# Substitutions in a minibinder against Lactococcus ORF44

The target is ORF44 from Lactococcus.

Target sequence: MRIIQGIHINGTDKKKRYWKVPERLETLRIKKGDEVIVKTPEEFSRVKVTKVISSKNDVIKWKGGQLQVKQEILTTVSQEIDRKFIAKKD

Starting binder sequence: SKELRDLKQLLRVLKLLKNAKSKEEGVSIFVYINTNFQPLVGKFYSDLSPANKALVKWVDGKISEKEFKKEVGKAIKFVKREIKKAEAQ

Modelled complex:
């Protein structure tokens, strides 16, 4: 199970935050510098990946404690495929 | 110019968003916008973020579909103005 650490690329919040990679995306290669899409309580957001962490139980351990990561990424930018109903006109 | 082409494409996709038939379709279209038009979304954040925020509220059951689509209409009007401005230069 993987967790990504990332920063929202739009808006004012530059704090590093964490999202888990859902099982449906587990086969995707995700690396530092990649971008992902997430849903927050206020808006859909694009996040730049700063670190990828392996975790058994969606737990991040820090120097002073640990955190259970519950939020998921929706998709990666590289996985996004132009859908036929909104694809470029041909 | 590239920005003008991207604005025209963004306008088409915003019209699809306004006509979305479900919350799921609306989310899919908006994920496409955030993926394919990030430079414009960033440049025009103050003008485009209200539609983004309205989509989240509609998905969460906090506003009606009509209220959400009104906000998408405002984003459409903004992009039309930017297209005309870019074409005049």

All structures and outcomes here are model predictions, and none has been tested by experiment.

## Step 1: p.Lys53Tyr

According to the structural model, p.Lys53Tyr decreases binding to the target. Lys53, in binder helix 2, rests against target Glu43, whereas the tyrosine variant cannot be placed on the target with confidence. A flexible, positively charged side chain plausibly suits this acidic neighbour better than a neutral ring. The starting design is kept.

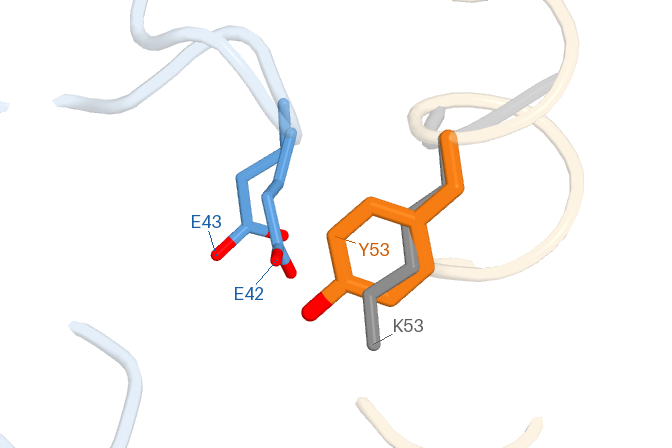
The p.Lys53Tyr variant is laid onto the earlier design's pose, with the old side chain in gray, the new one in orange, and target Glu42 and Glu43 in blue. Dashes in these pictures mark polar contacts in a single prediction; the discussion ignores those that don't recur across predictions.

## Step 2: p.Leu55Ile

The p.Leu55Ile variant, modelled in complex with the target, is seemingly a weaker binder. Leu55 in binder helix 2 lies against target Phe44; with isoleucine, no reliable complex emerges. The two side chains are alike in size and hydrophobicity, so branching nearer the backbone may spoil the fit against the ring. Leu55 stays.

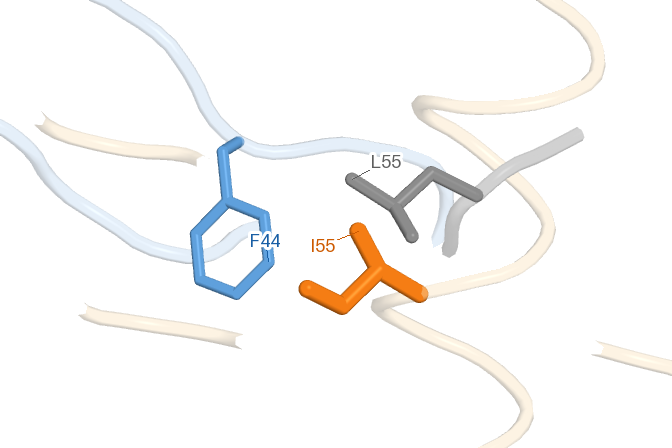
Binder p.Leu55Ile is shown beside target Phe44.

## Step 3: p.Thr35Ala

The predicted effect of p.Thr35Ala is strongly favorable for binding. At this helix 2 position, both residues make a backbone hydrogen bond to target Arg46 and touch target Val77 and Glu80, so the contacts alone do not explain the gain. Alanine may fit a tight space more easily, and it generally favors a helix more than threonine does. Ala35 is carried forward.

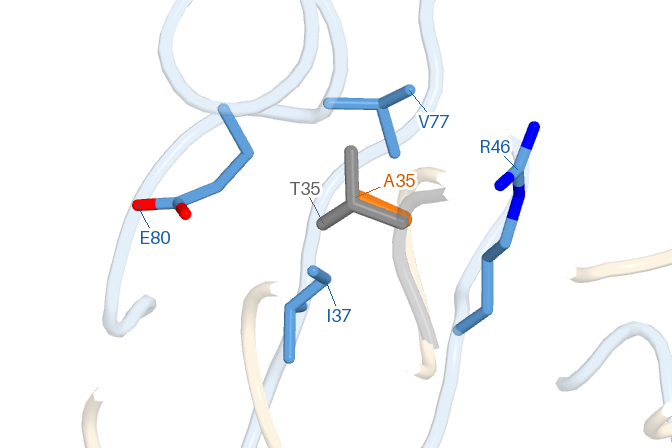
Binder p.Thr35Ala is shown among target Ile37, Arg46, Val77 and Glu80.

## Step 4: p.Asp60Trp

With p.Asp60Trp, the binder is predicted to rank far below the best design so far. Asp60 in binder helix 2 forms a salt bridge with target Lys39, while the tryptophan variant has no dependable placement. Losing the charge pair, adding a bulky ring, or both could be responsible. Asp60 is retained.

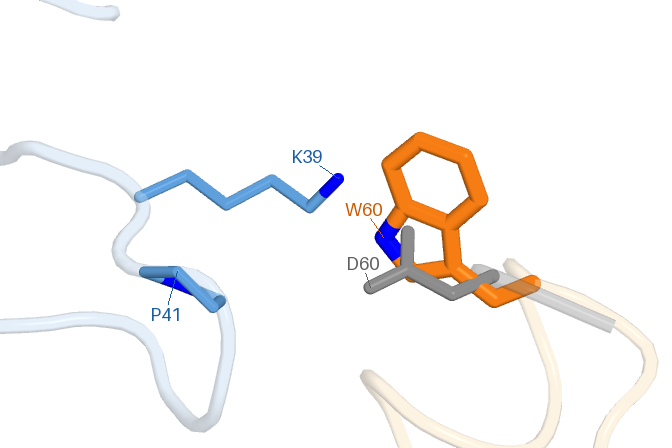
Binder p.Asp60Trp is shown with target Lys39 and Pro41.

## Step 5: p.Asn52Lys

When p.Asn52Lys is applied, binding is expected to weaken sharply. Asn52 in binder helix 2 sits against target Glu43 and Phe44 and hydrogen-bonds to the backbone of Phe44. With lysine, the model cannot settle on a binding arrangement. Although a positive charge might seem suited to the nearby glutamate, lysine probably cannot reproduce the short amide's bonding geometry. Asn52 stays.

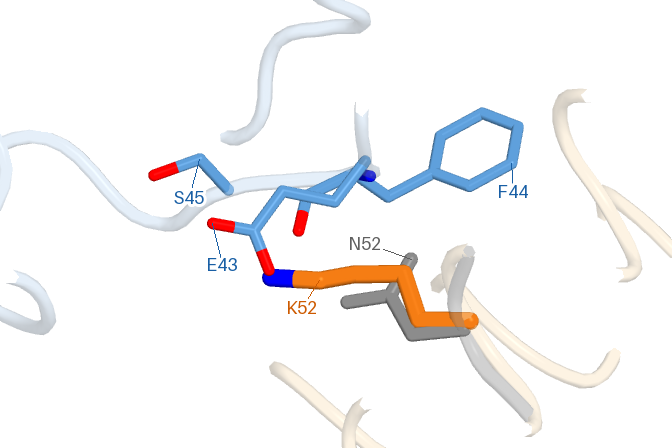
The p.Asn52Lys variant is laid onto the earlier design's pose beside target Glu43, Phe44 and Ser45.

## Step 6: p.Asn52Met

According to the model, p.Asn52Met greatly decreases binding. The binder's position becomes uncertain, so no contacts can be assigned to Met52. Methionine could in principle cover target Phe44, but its side chain cannot replace asparagine's hydrogen bond to that residue's backbone, which may account for the loss. The substitution is dropped.

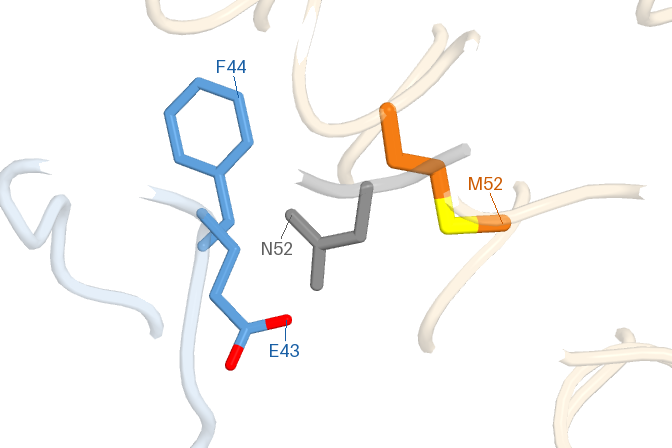
Binder p.Asn52Met is shown with target Glu43 and Phe44.

## Step 7: p.Val31Trp

Modelled with the target, the p.Val31Trp variant appears to be a weaker binder. Val31 in binder helix 2 touches target Ile37 and Glu80. Tryptophan keeps both and also reaches target Phe44, Leu74 and Thr75, while binder Asn52 gains a hydrogen bond to target Glu43. These added contacts do not explain the decline; perhaps the large ring fits only with strain. Val31 is kept.

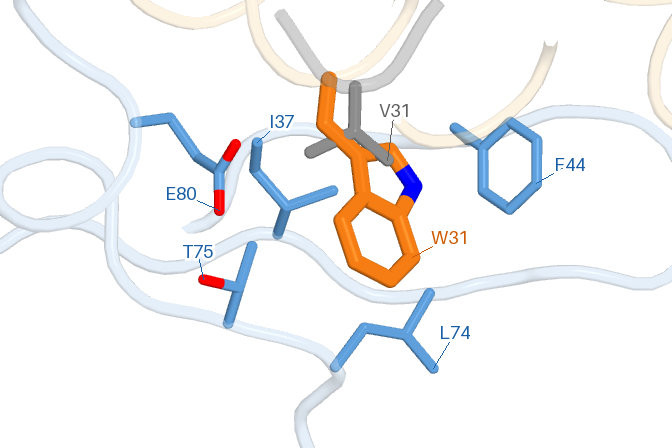
Binder p.Val31Trp is shown among target Ile37, Phe44, Leu74, Thr75 and Glu80.

## Step 8: p.Val56Ile

The computed effect of p.Val56Ile is strongly unfavorable for binding. Val56 in binder helix 2 nestles against target Glu42, Glu43 and Phe44. Isoleucine holds these contacts and adds target Lys39, but binder Phe30 loses touch with target Phe44. One extra carbon in an already filled space may shift the packing around that ring. Val56 stays.

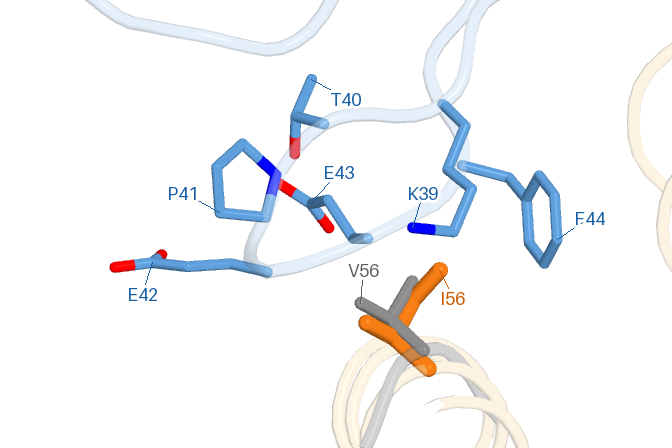
Binder p.Val56Ile is shown along the target stretch from Lys39 to Phe44.

## Step 9: p.Leu16Ile

With p.Leu16Ile, the binder is predicted to rank alongside the best design so far. In that design, Leu16 of binder helix 1 makes no consistent contact with the target, and isoleucine makes none either. A conservative exchange at such a position presumably changes little at the interface. Leu16 is retained.

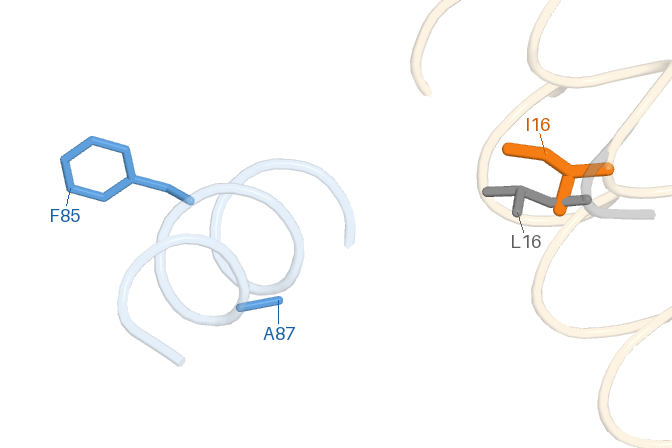
Binder p.Leu16Ile is shown with target Phe85 and Ala87.

## Step 10: p.Asn52Arg

When p.Asn52Arg is applied, the modelled hold on the target weakens greatly. Asparagine's packing against target Glu43 and Phe44, and its bond to the Phe44 backbone, give way to a poorly defined complex. Arginine is a capable hydrogen-bond donor, so the result suggests that length and geometry matter here as well as polarity. Asn52 stays.

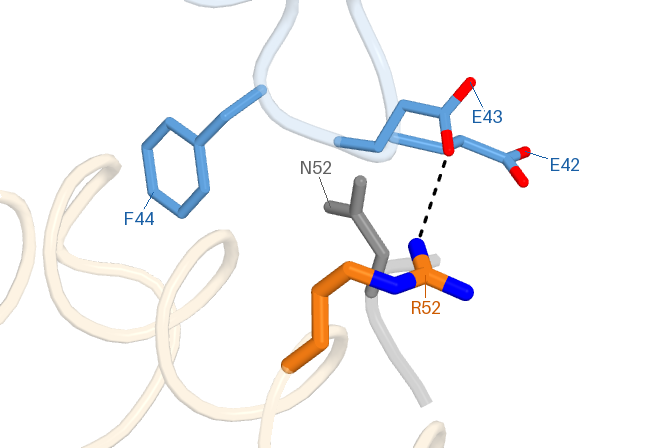
Binder p.Asn52Arg is shown beside target Glu42, Glu43 and Phe44.

## Step 11: p.Arg12His

The predicted effect of p.Arg12His is about neutral for binding. Arg12 in binder helix 1 has no lasting partner on the target, whereas histidine leans on target Ala87. Contact with so small a residue may bury too little surface to matter. The substitution is not carried forward.

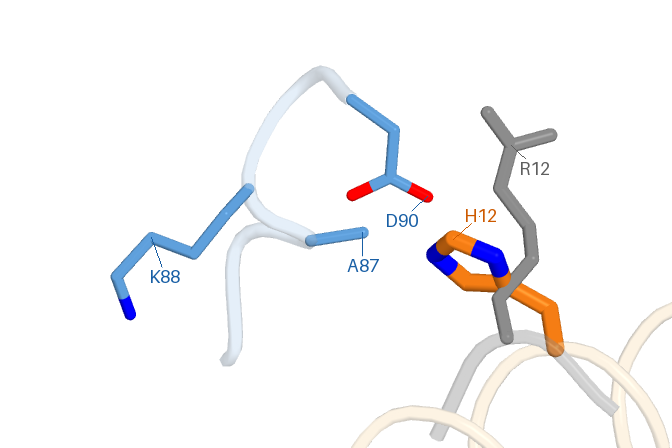
Binder p.Arg12His is shown with target Ala87, Lys88 and Asp90.

## Step 12: p.Ala35Glu

With p.Ala35Glu, predicted binding falls far below that of the best design so far. Binder Ala35 lies against target Val77 and Glu80 and makes a backbone hydrogen bond to target Arg46; the glutamate variant yields no trustworthy placement. A longer, acidic side chain could both crowd the site and repel Glu80. Together with the threonine comparison, this points to a space suited to a small residue. Ala35 is kept.

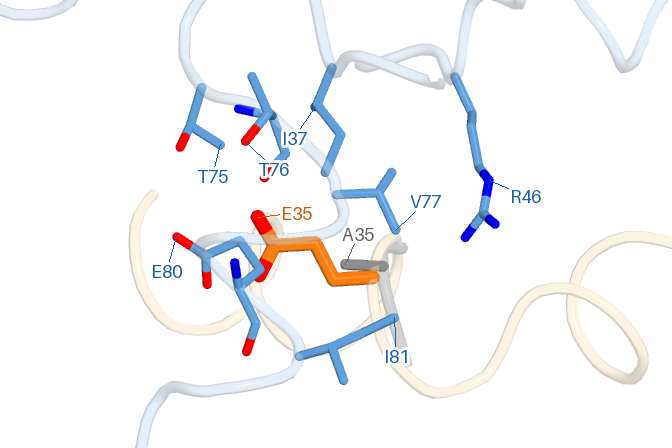
The p.Ala35Glu variant is laid onto the earlier design's pose, among target residues including Ile37, Arg46, Val77 and Glu80.

## Step 13: p.Val31Ile

When p.Val31Ile is applied, binding is expected to strengthen. Isoleucine keeps valine's contacts with target Ile37 and Glu80 and extends to target Leu74. Tryptophan also reaches Leu74 yet fares worse, so the benefit probably lies in filling this partly hydrophobic site with only a little more bulk. Ile31 joins Ala35 in the best design so far.

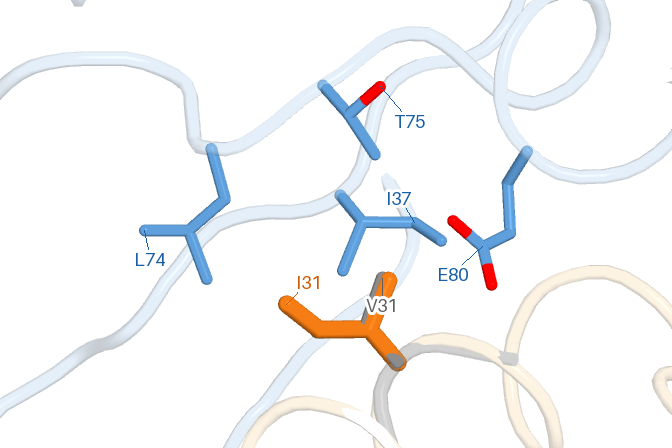
Binder p.Val31Ile is shown among target Ile37, Leu74, Thr75 and Glu80.

## Step 14: p.Gln38Asn

According to the structural model, p.Gln38Asn leaves binding essentially unaffected. At this helix 2 position, either residue hydrogen-bonds to target Asn10 and rests against target Arg46. The amide apparently finds its partner even on a side chain one carbon shorter. Gln38 stays.

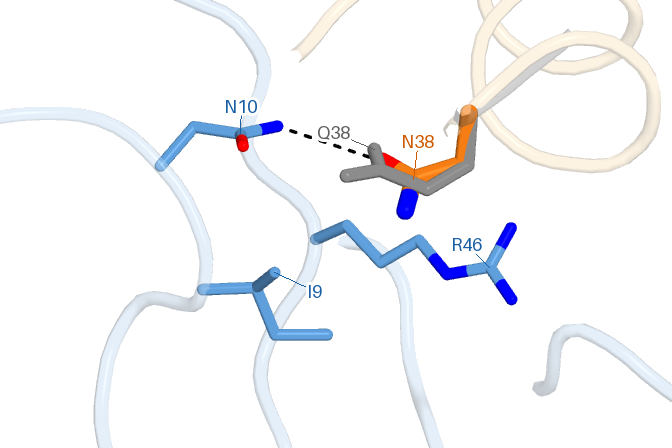
Binder p.Gln38Asn is shown with target Ile9, Asn10 and Arg46.

## Step 15: p.Asn52Met

The p.Asn52Met variant, now modelled with Ile31 in the binder, is seemingly a much weaker binder. Asn52 still touches target Glu43 and Phe44 and bonds to the Phe44 backbone, and methionine again leaves the complex unresolved. The extra packing at binder position 31 does not appear to make up for the missing amide. Asn52 is retained.

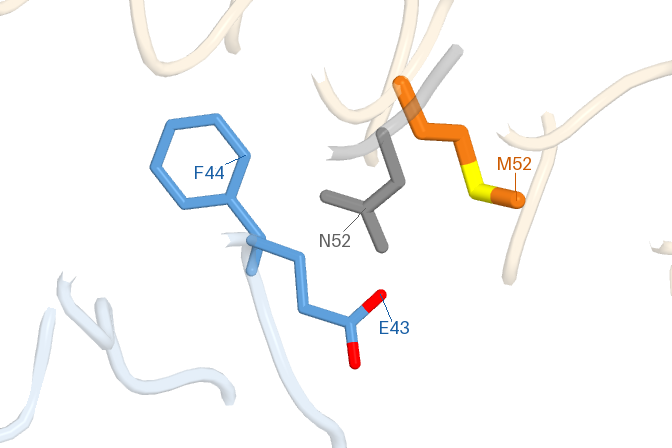
Binder p.Asn52Met is shown beside target Glu43 and Phe44.

## Step 16: p.Asn34Leu

The computed effect of p.Asn34Leu is strongly favorable for binding. Asn34 in binder helix 2 touches target Ile37 and makes a backbone hydrogen bond to target Arg46. Leucine preserves both interactions and adds packing against target Phe44 and Ser45. A nonpolar, helix-favoring side chain likely suits the hydrophobic strand surface of Ile37 and Phe44 better than an amide, which is costly to take out of water. Leu34 is carried forward.

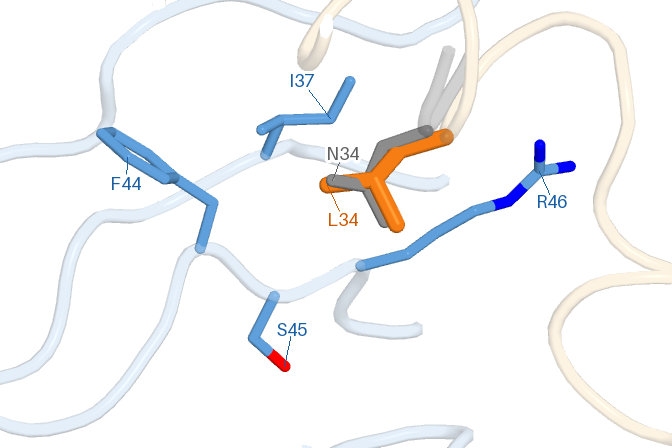
Binder p.Asn34Leu is shown among target Ile37, Phe44, Ser45 and Arg46.

## Step 17: p.Leu34Tyr

With p.Leu34Tyr, the binder is predicted to rank far below the best design so far. Tyrosine keeps the contact with target Ser45 and the backbone hydrogen bond to target Arg46, but loses target Ile37 and Phe44. Elsewhere, binder Phe30 gains contact with Phe44, binder Gln38 loses its hydrogen bond to target Asn10, and binder Tyr45 and Lys53 no longer pack against target Glu43. Such widespread change suggests that the rigid ring does not fit leucine's space and displaces the helix. Leu34 stays.

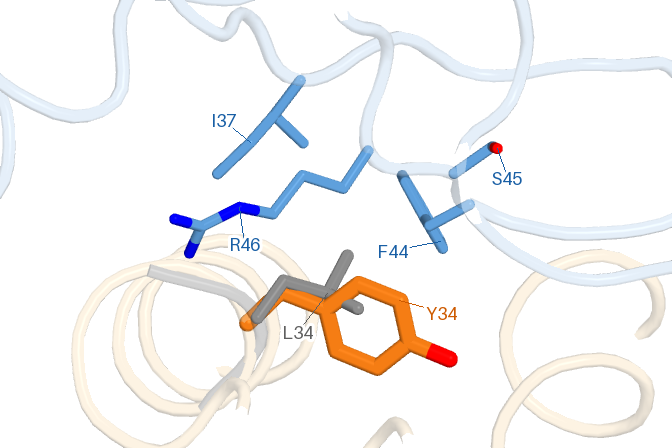
Binder p.Leu34Tyr is shown among target Ile37, Phe44, Ser45 and Arg46.

## The final design: p.Val31Ile, p.Asn34Leu and p.Thr35Ala

The best design overall carries these three helix 2 substitutions and is predicted, in a confidently modelled complex, to bind far better than the start.

Final binder sequence: SKELRDLKQLLRVLKLLKNAKSKEEGVSIFIYILANFQPLVGKFYSDLSPANKALVKWVDGKISEKEFKKEVGKAIKFVKREIKKAEAQ

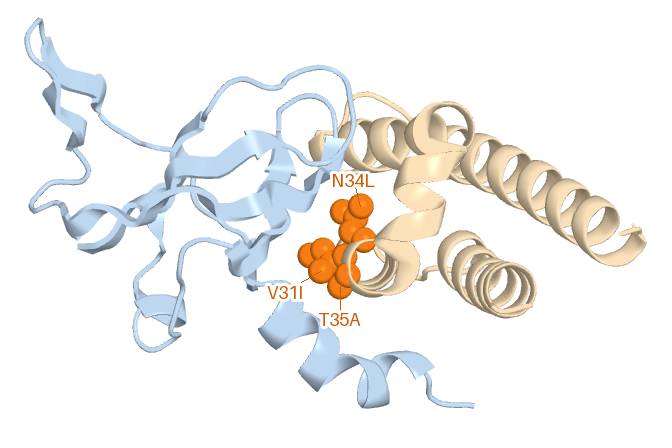
The whole final complex is shown with the target in pale blue, the binder in pale orange, and the side chains that differ from the start as orange spheres.

## What this target wants from a binder

The predictions favor a helix that lays closely fitted aliphatic side chains over target Ile37 and Phe44 and beside target Glu80. Among the residues compared, that means isoleucine at binder position 31, leucine at 34 and a small alanine at 35. Binder Leu55 and Val56 also cover Phe44, and each is preferred to isoleucine.

Around this patch, the predictions favor specific polar partners. Binder Asn52, which bonds to the backbone of target Phe44, tolerates none of lysine, methionine or arginine. Binder Asp60 is best kept opposite target Lys39, and binder Lys53 beside target Glu43. At binder position 38, either glutamine or asparagine serves target Asn10. Binder Val27, Tyr32 and Tyr45 also contact the target, but their preferences are unexplored, and the substitutions at helix 1 positions 12 and 16 make little difference.

The predictions disfavor the large aromatic residues tried at binder positions 31, 34, 53 and 60, glutamate at 35, and even isoleucine's small added bulk at 56. Reaching more target residues is not enough for better predicted binding; the side chain apparently has to fit without crowding its neighbours.